Side chain replacements in a nanobody against a bacterial STAS domain-containing protein

The target was a bacterial STAS domain-containing protein: MLRITITTRPEGVTVALEGRLAGPWVDELARCWKALTVTQDARAVCVELDAVTFIDAAGKALLGTMHEQGVALAASGCMTRAILEEIREH

The starting nanobody, numbered sequentially along its chain, was: EVQLVESGGGLVQPGGSLRLSCAASGFTVIYNSMAWFRQAPGKEREGVSGIISILGDTYYADSVKGRFTISSDNAKNTVYLQMNSLRPEDTAVYYCARGAIFPDGWDDESGYDYWGKGTLVTVSS

All structures and binding effects here were computed, and only experiments could confirm them.

Round 1 put aspartate in place of Leu55 in the binder's CDR2, and predicted affinity fell sharply. The leucine had rested against the target's helix at Arg31 and Cys32, with a backbone hydrogen bond to Arg31. The variant had no reliable pose, perhaps because a charged group is costly to bury there.

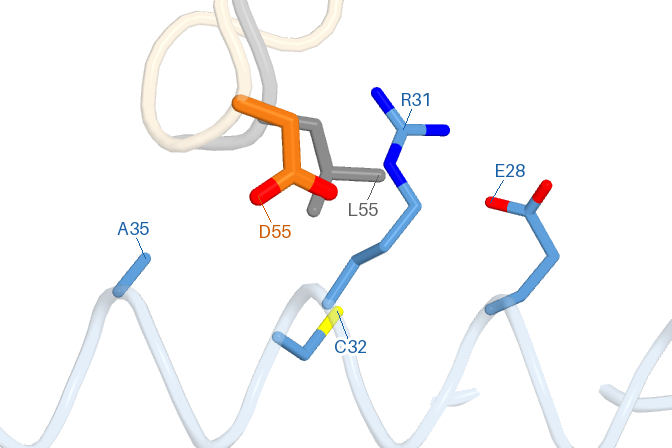
Aspartate (orange) in place of Leu55 (gray), overlaid on the earlier pose, with target Glu28, Arg31, Cys32 and Ala35 in blue. The close-ups each come from a single predicted structure, whose polar contacts are dashed; some don't hold up in repeat predictions, and the text doesn't count them.

Round 2 tried glutamate in place of Ile101 in CDR3, which was predicted to be strongly deleterious. Ile101 had lain against target Ile4, a strand residue, and hydrogen bonded to it backbone to backbone. The variant could not be placed with confidence, suggesting that this pairing needed support from a hydrophobic side chain.

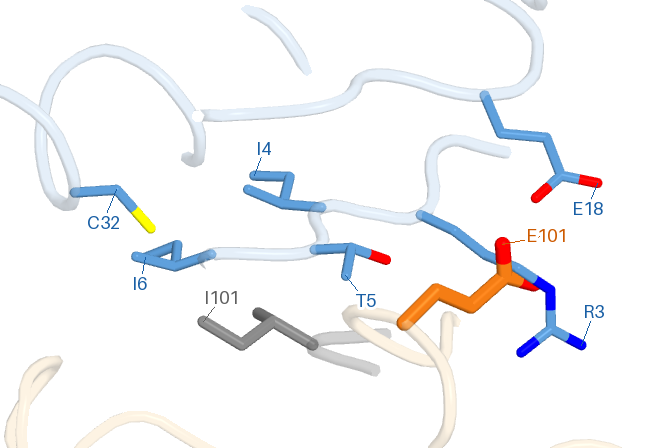
Glutamate in place of Ile101, overlaid on the earlier pose near target Arg3, Ile4, Thr5 and Ile6.

Round 3 combined glycine in place of Pro103 with glutamate in place of Gly111, both in CDR3, and predicted affinity rose. The old residues had only grazed the target. Gly103 now made a backbone hydrogen bond to target Glu28, and Glu111 formed a salt bridge with target Arg3. Glycine has the backbone NH that proline lacks, and glutamate complements arginine's charge, so either could have helped. Both were carried into the running best.

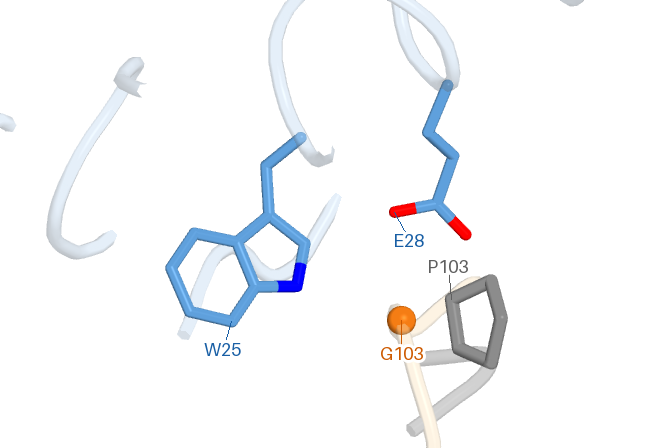
Glycine in place of Pro103, beside target Trp25 and Glu28.

In round 4, tyrosine in place of Gly103 was predicted to be neutral. The ring settled against target Trp25 and Glu28, replacing the backbone hydrogen bond. Elsewhere, binder Tyr31 gained a hydrogen bond to target Thr39, while binder Leu55 lost its own to target Arg31. These exchanges may have cancelled out, and glycine stayed.

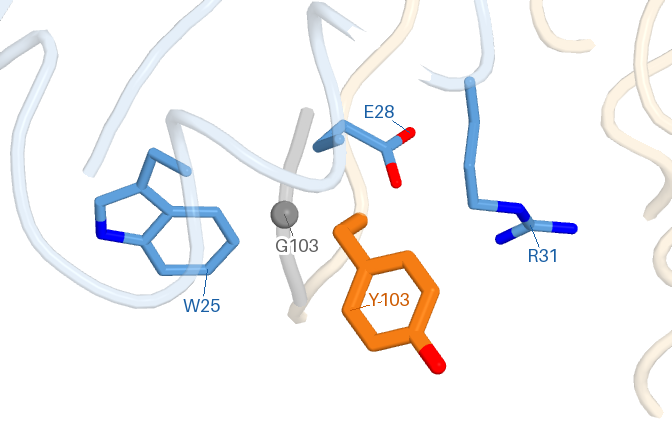
Tyrosine in place of Gly103, with target Trp25, Glu28 and Arg31.

Round 5 placed glycine in place of Asp57 in CDR2, and the modelled interaction got much weaker. The replacement removed a salt bridge to target Arg31, and no dependable pose emerged. That charge pair probably anchored the loop, although glycine's flexibility may also have hurt.

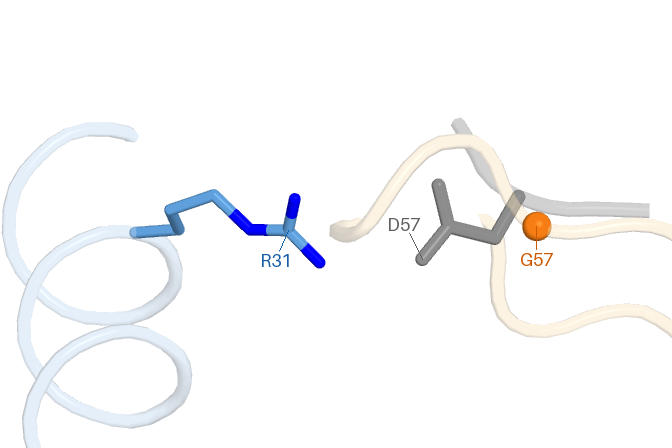
Glycine in place of Asp57, with target Arg31.

In round 6, leucine in place of Ile54 in CDR2 was predicted to strengthen binding. Isoleucine had touched target Ala35 and Leu36, whereas leucine met Cys32 and Ala35. Branching farther from the backbone may have fitted this nonpolar stretch of helix better. Although binder Gly103 lost its hydrogen bond to target Glu28, Leu54 joined the running best.

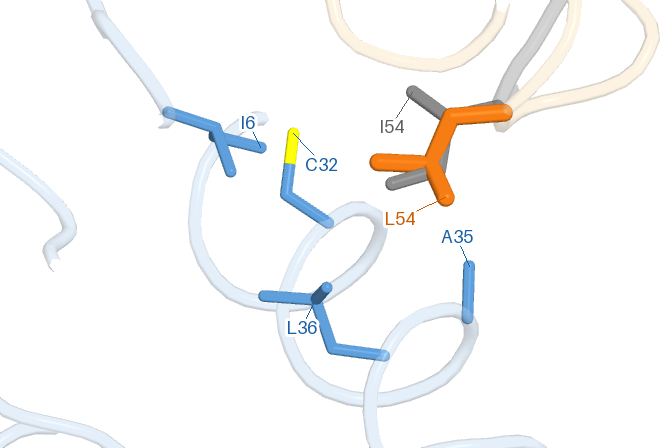
Leucine in place of Ile54, among target Ile6, Cys32, Ala35 and Leu36.

Round 7 paired tyrosine in place of Leu55 with phenylalanine in place of Ala100 in CDR3, and predicted affinity fell steeply. Leu55 had leaned on target Arg31 and Cys32, while Ala100 had skimmed the target's strand from Arg3 to Thr5. The variant had no trustworthy pose. Either ring might have crowded the interface, but this round could not separate them.

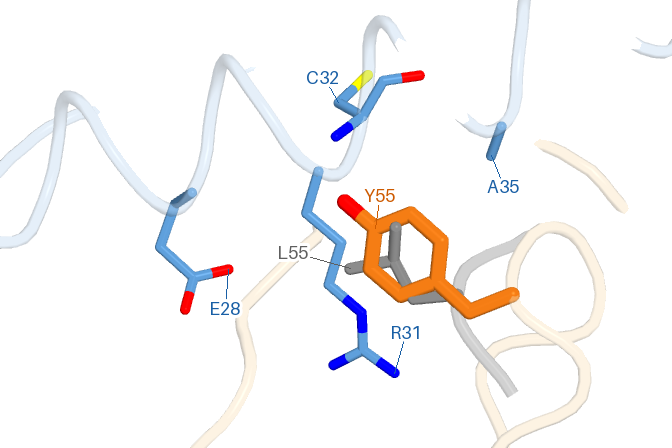
Tyrosine in place of Leu55, with target Glu28, Arg31, Cys32 and Ala35.

In round 8, histidine in place of Ile52 in CDR2 was predicted to weaken binding greatly. Isoleucine had only brushed target Glu28, and histidine made no lasting contact, so direct interactions explained little. Binder Leu54, Leu55 and Ile101 all came away from target Cys32, suggesting that Ile52 had supported the loops' shape. New hydrogen bonds from binder Tyr31 to target Thr39 and Gln40 did not compensate.

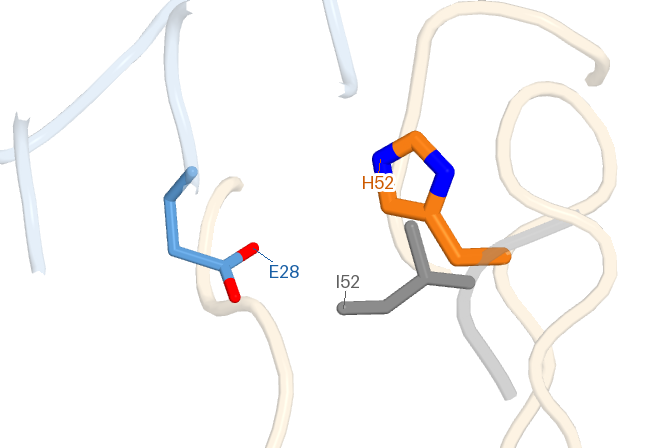
Histidine in place of Ile52, with target Glu28.

Round 9 put glutamate in place of Tyr31 in CDR1, and the modelled interaction got far weaker. Tyrosine had covered target Ile6 and Leu36. Glutamate kept the Ile6 contact and hydrogen bonded to target Thr8, but no longer reached Leu36, and binder Leu54 left target Cys32. The polar bond was apparently a poor exchange for a ring across hydrophobic residues.

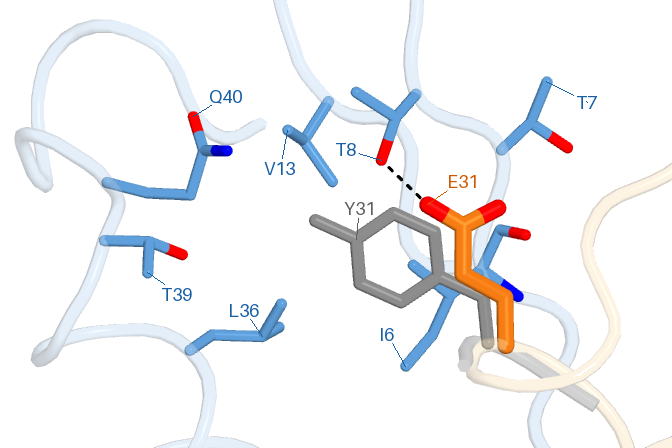
Glutamate in place of Tyr31, near target Ile6, Thr8, Leu36 and Thr39.

In round 10, glycine in place of Ala100 was predicted to be deleterious. Alanine had lightly touched target Arg3, Ile4 and Thr5, and glycine no longer reached Thr5. Binder Glu111 gained a backbone hydrogen bond to target Arg3, but binder Leu54 parted from target Cys32. Removing the methyl group may have loosened the backbone beside binder Ile101.

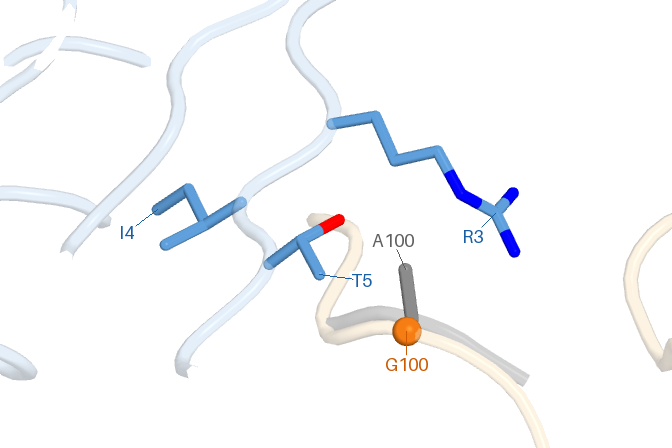
Glycine in place of Ala100, alongside target Arg3, Ile4 and Thr5.

Round 11 tried glutamate in place of Asp104 in CDR3, and predicted affinity hardly moved. The longer side chain turned a glancing contact with target Met1 into a fuller one while keeping the charge. Contact with a probably mobile chain end seemed worth little, and the replacement was not kept.

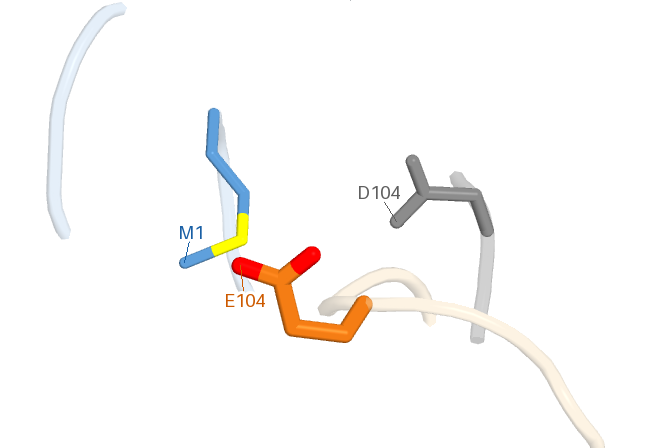
Glutamate in place of Asp104 near target Met1, with the old binder overlaid on the new pose.

Round 12 brought alanine in place of Leu55 and leucine in place of Phe102 in CDR3, a pair predicted to be neutral. Ala55 gave up leucine's packing against target Arg31 and Cys32 but made a backbone hydrogen bond to Arg31. Phe102 had been in faint contact with target Leu2 and Glu28, whereas Leu102 sat against Met1 and Arg3. Binder Asp57 also approached the like-charged target Glu28. Either both replacements were tolerated or one offset the other, and neither was carried forward.

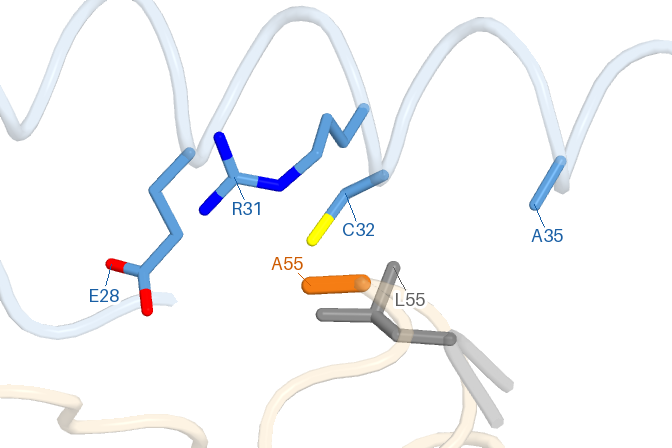
Alanine in place of Leu55, with target Glu28, Arg31, Cys32 and Ala35.

Round 13 tested tyrosine in place of Leu55 alone, and predicted affinity fell a long way. Tyrosine retained the contacts with target Arg31 and Cys32 and added packing and a hydrogen bond to Glu28. However, binder Leu54 and Ile101 lost touch with target Cys32, so the larger, more polar residue may have displaced its neighbours. This replacement could have been enough to explain round 7.

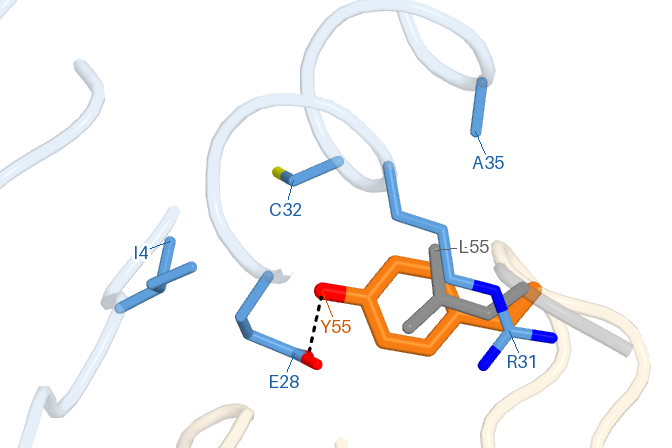
Tyrosine in place of Leu55, among target Ile4, Glu28, Arg31 and Cys32.

In round 14, serine in place of Ala100 left the modelled interaction about as strong as before. Serine sat more closely against target Arg3 and Thr5 and hydrogen bonded to Thr5. That bond may only have repaid the cost of taking the hydroxyl out of water. The running best kept alanine.

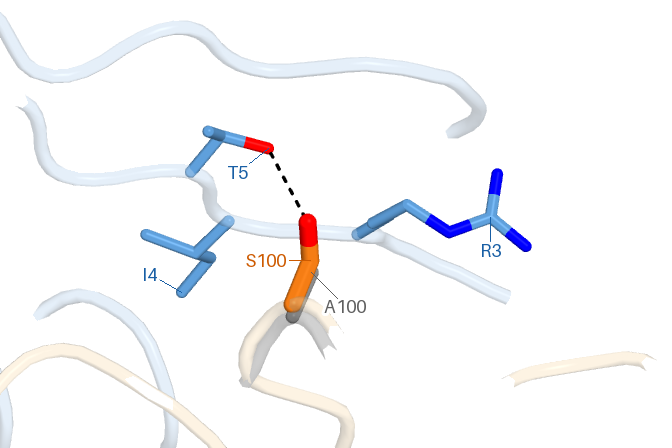
Serine in place of Ala100, alongside target Arg3, Ile4 and Thr5.

In round 15, threonine in place of Asp104 was predicted to be beneficial. Aspartate had grazed target Met1 and threonine merely grazed Met1 and Arg3, which hardly explained the result. Elsewhere, binder Tyr31 gained a hydrogen bond to target Gln40, and binder Leu54 and Phe102 reached target Leu36 and Ile4 respectively, though binder Ile101 left target Cys32. An uncharged, branched residue may have seated CDR3 differently. Thr104 entered the running best.

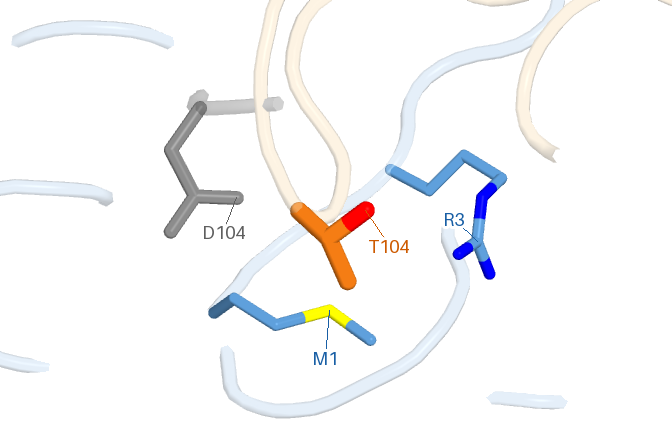
Threonine in place of Asp104 near target Met1 and Arg3, with the old binder overlaid on the new pose.

Round 16 put tryptophan in place of Gly103, which was predicted to weaken binding severely. By then the glycine's backbone was hydrogen bonded to that of target Leu2. Tryptophan lost this bond and spread over target Ile4, Trp25, Glu28 and Cys32, while binder Phe102 came off Ile4 and Trp25. The new ring seemed to compete for a surface that was already occupied.

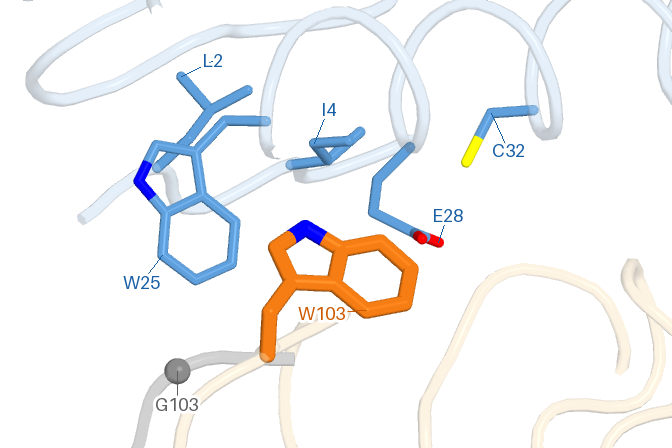
Tryptophan in place of Gly103 near target Leu2, Ile4, Trp25, Glu28 and Cys32, with the old binder overlaid on the new pose.

With serine in place of Leu55 in round 17, the modelled interaction got much weaker. Serine hydrogen bonded to target Glu28 but lost leucine's contacts with Arg31 and Cys32, and binder Phe102 drew away from target Ile4 and Glu28. Since alanine had been tolerated, albeit alongside another replacement, polarity may have mattered more than small size.

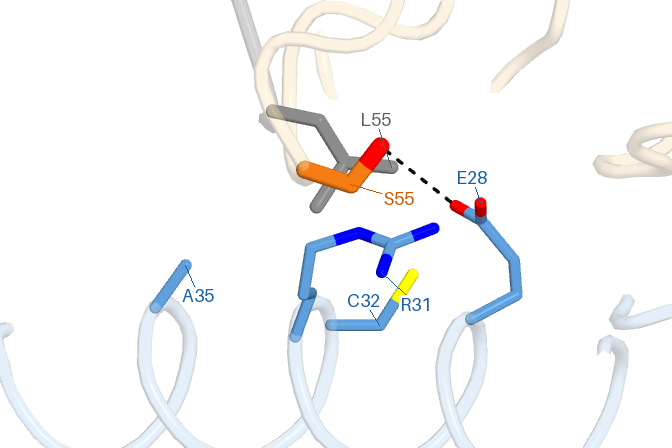
Serine in place of Leu55, with target Glu28, Arg31, Cys32 and Ala35.

Round 18 returned to tyrosine in place of Gly103, and predicted affinity fell sharply. The ring lay against target Trp25 and Glu28 as in round 4, but now it cost the backbone bond to target Leu2 and the packing of binder Ile101 against target Ile4. The intervening replacements had perhaps settled CDR3 into an arrangement that depended on glycine, so the earlier neutral result no longer applied.

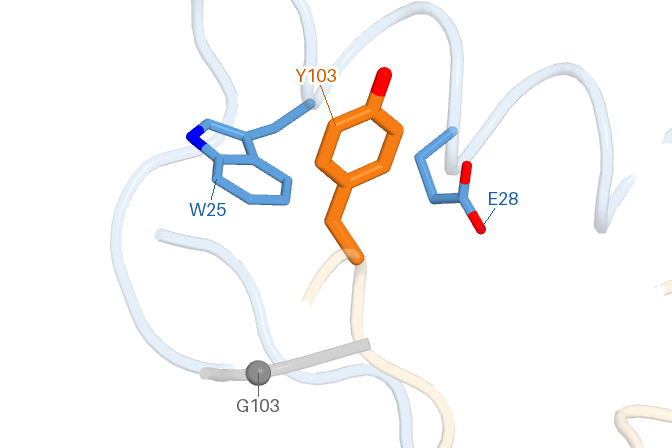
Tyrosine in place of Gly103 near target Trp25 and Glu28, with the old binder overlaid on the new pose.

The best design overall came from round 15, carried Leu54, Gly103, Thr104 and Glu111, and was predicted to bind far more strongly than the start: EVQLVESGGGLVQPGGSLRLSCAASGFTVIYNSMAWFRQAPGKEREGVSGIISLLGDTYYADSVKGRFTISSDNAKNTVYLQMNSLRPEDTAVYYCARGAIFGTGWDDESEYDYWGKGTLVTVSS

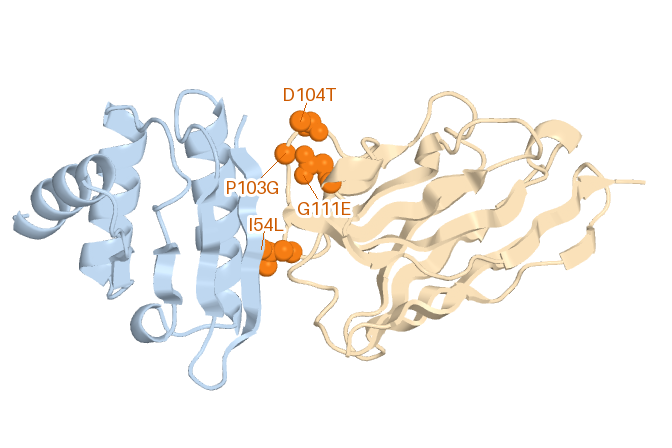
The whole final complex, with the target pale blue, the binder pale orange and side chains that differ from the start as orange spheres.

Along the target's strand, the predictions favored a CDR3 that paired backbone to backbone. In the confidently modelled final interface, hydrophobic Ile101 bonded to target Ile4 and Gly103 to target Leu2, while Phe102 between them covered target Ile4, Trp25, Glu28 and Cys32. Alanine or serine suited binder position 100, and threonine did better than an acid at 104. Binder Asp57 and Glu111 matched target Arg31 and Arg3, although Glu111 was never tested alone.

Along the target's helix, the predictions favored aliphatic side chains at binder positions 54 and 55, with leucine serving at both, and an aromatic Tyr31 spanning target Ile6, Val13 and Leu36 while hydrogen bonding to Thr39 and Gln40. They disfavored acids at binder positions 31, 55 and 101, serine or tyrosine at 55, histidine at 52, glycine at 57 or 100, and large rings at 103 once its backbone had paired with the target. New hydrogen bonds generally did not make up for lost nonpolar packing.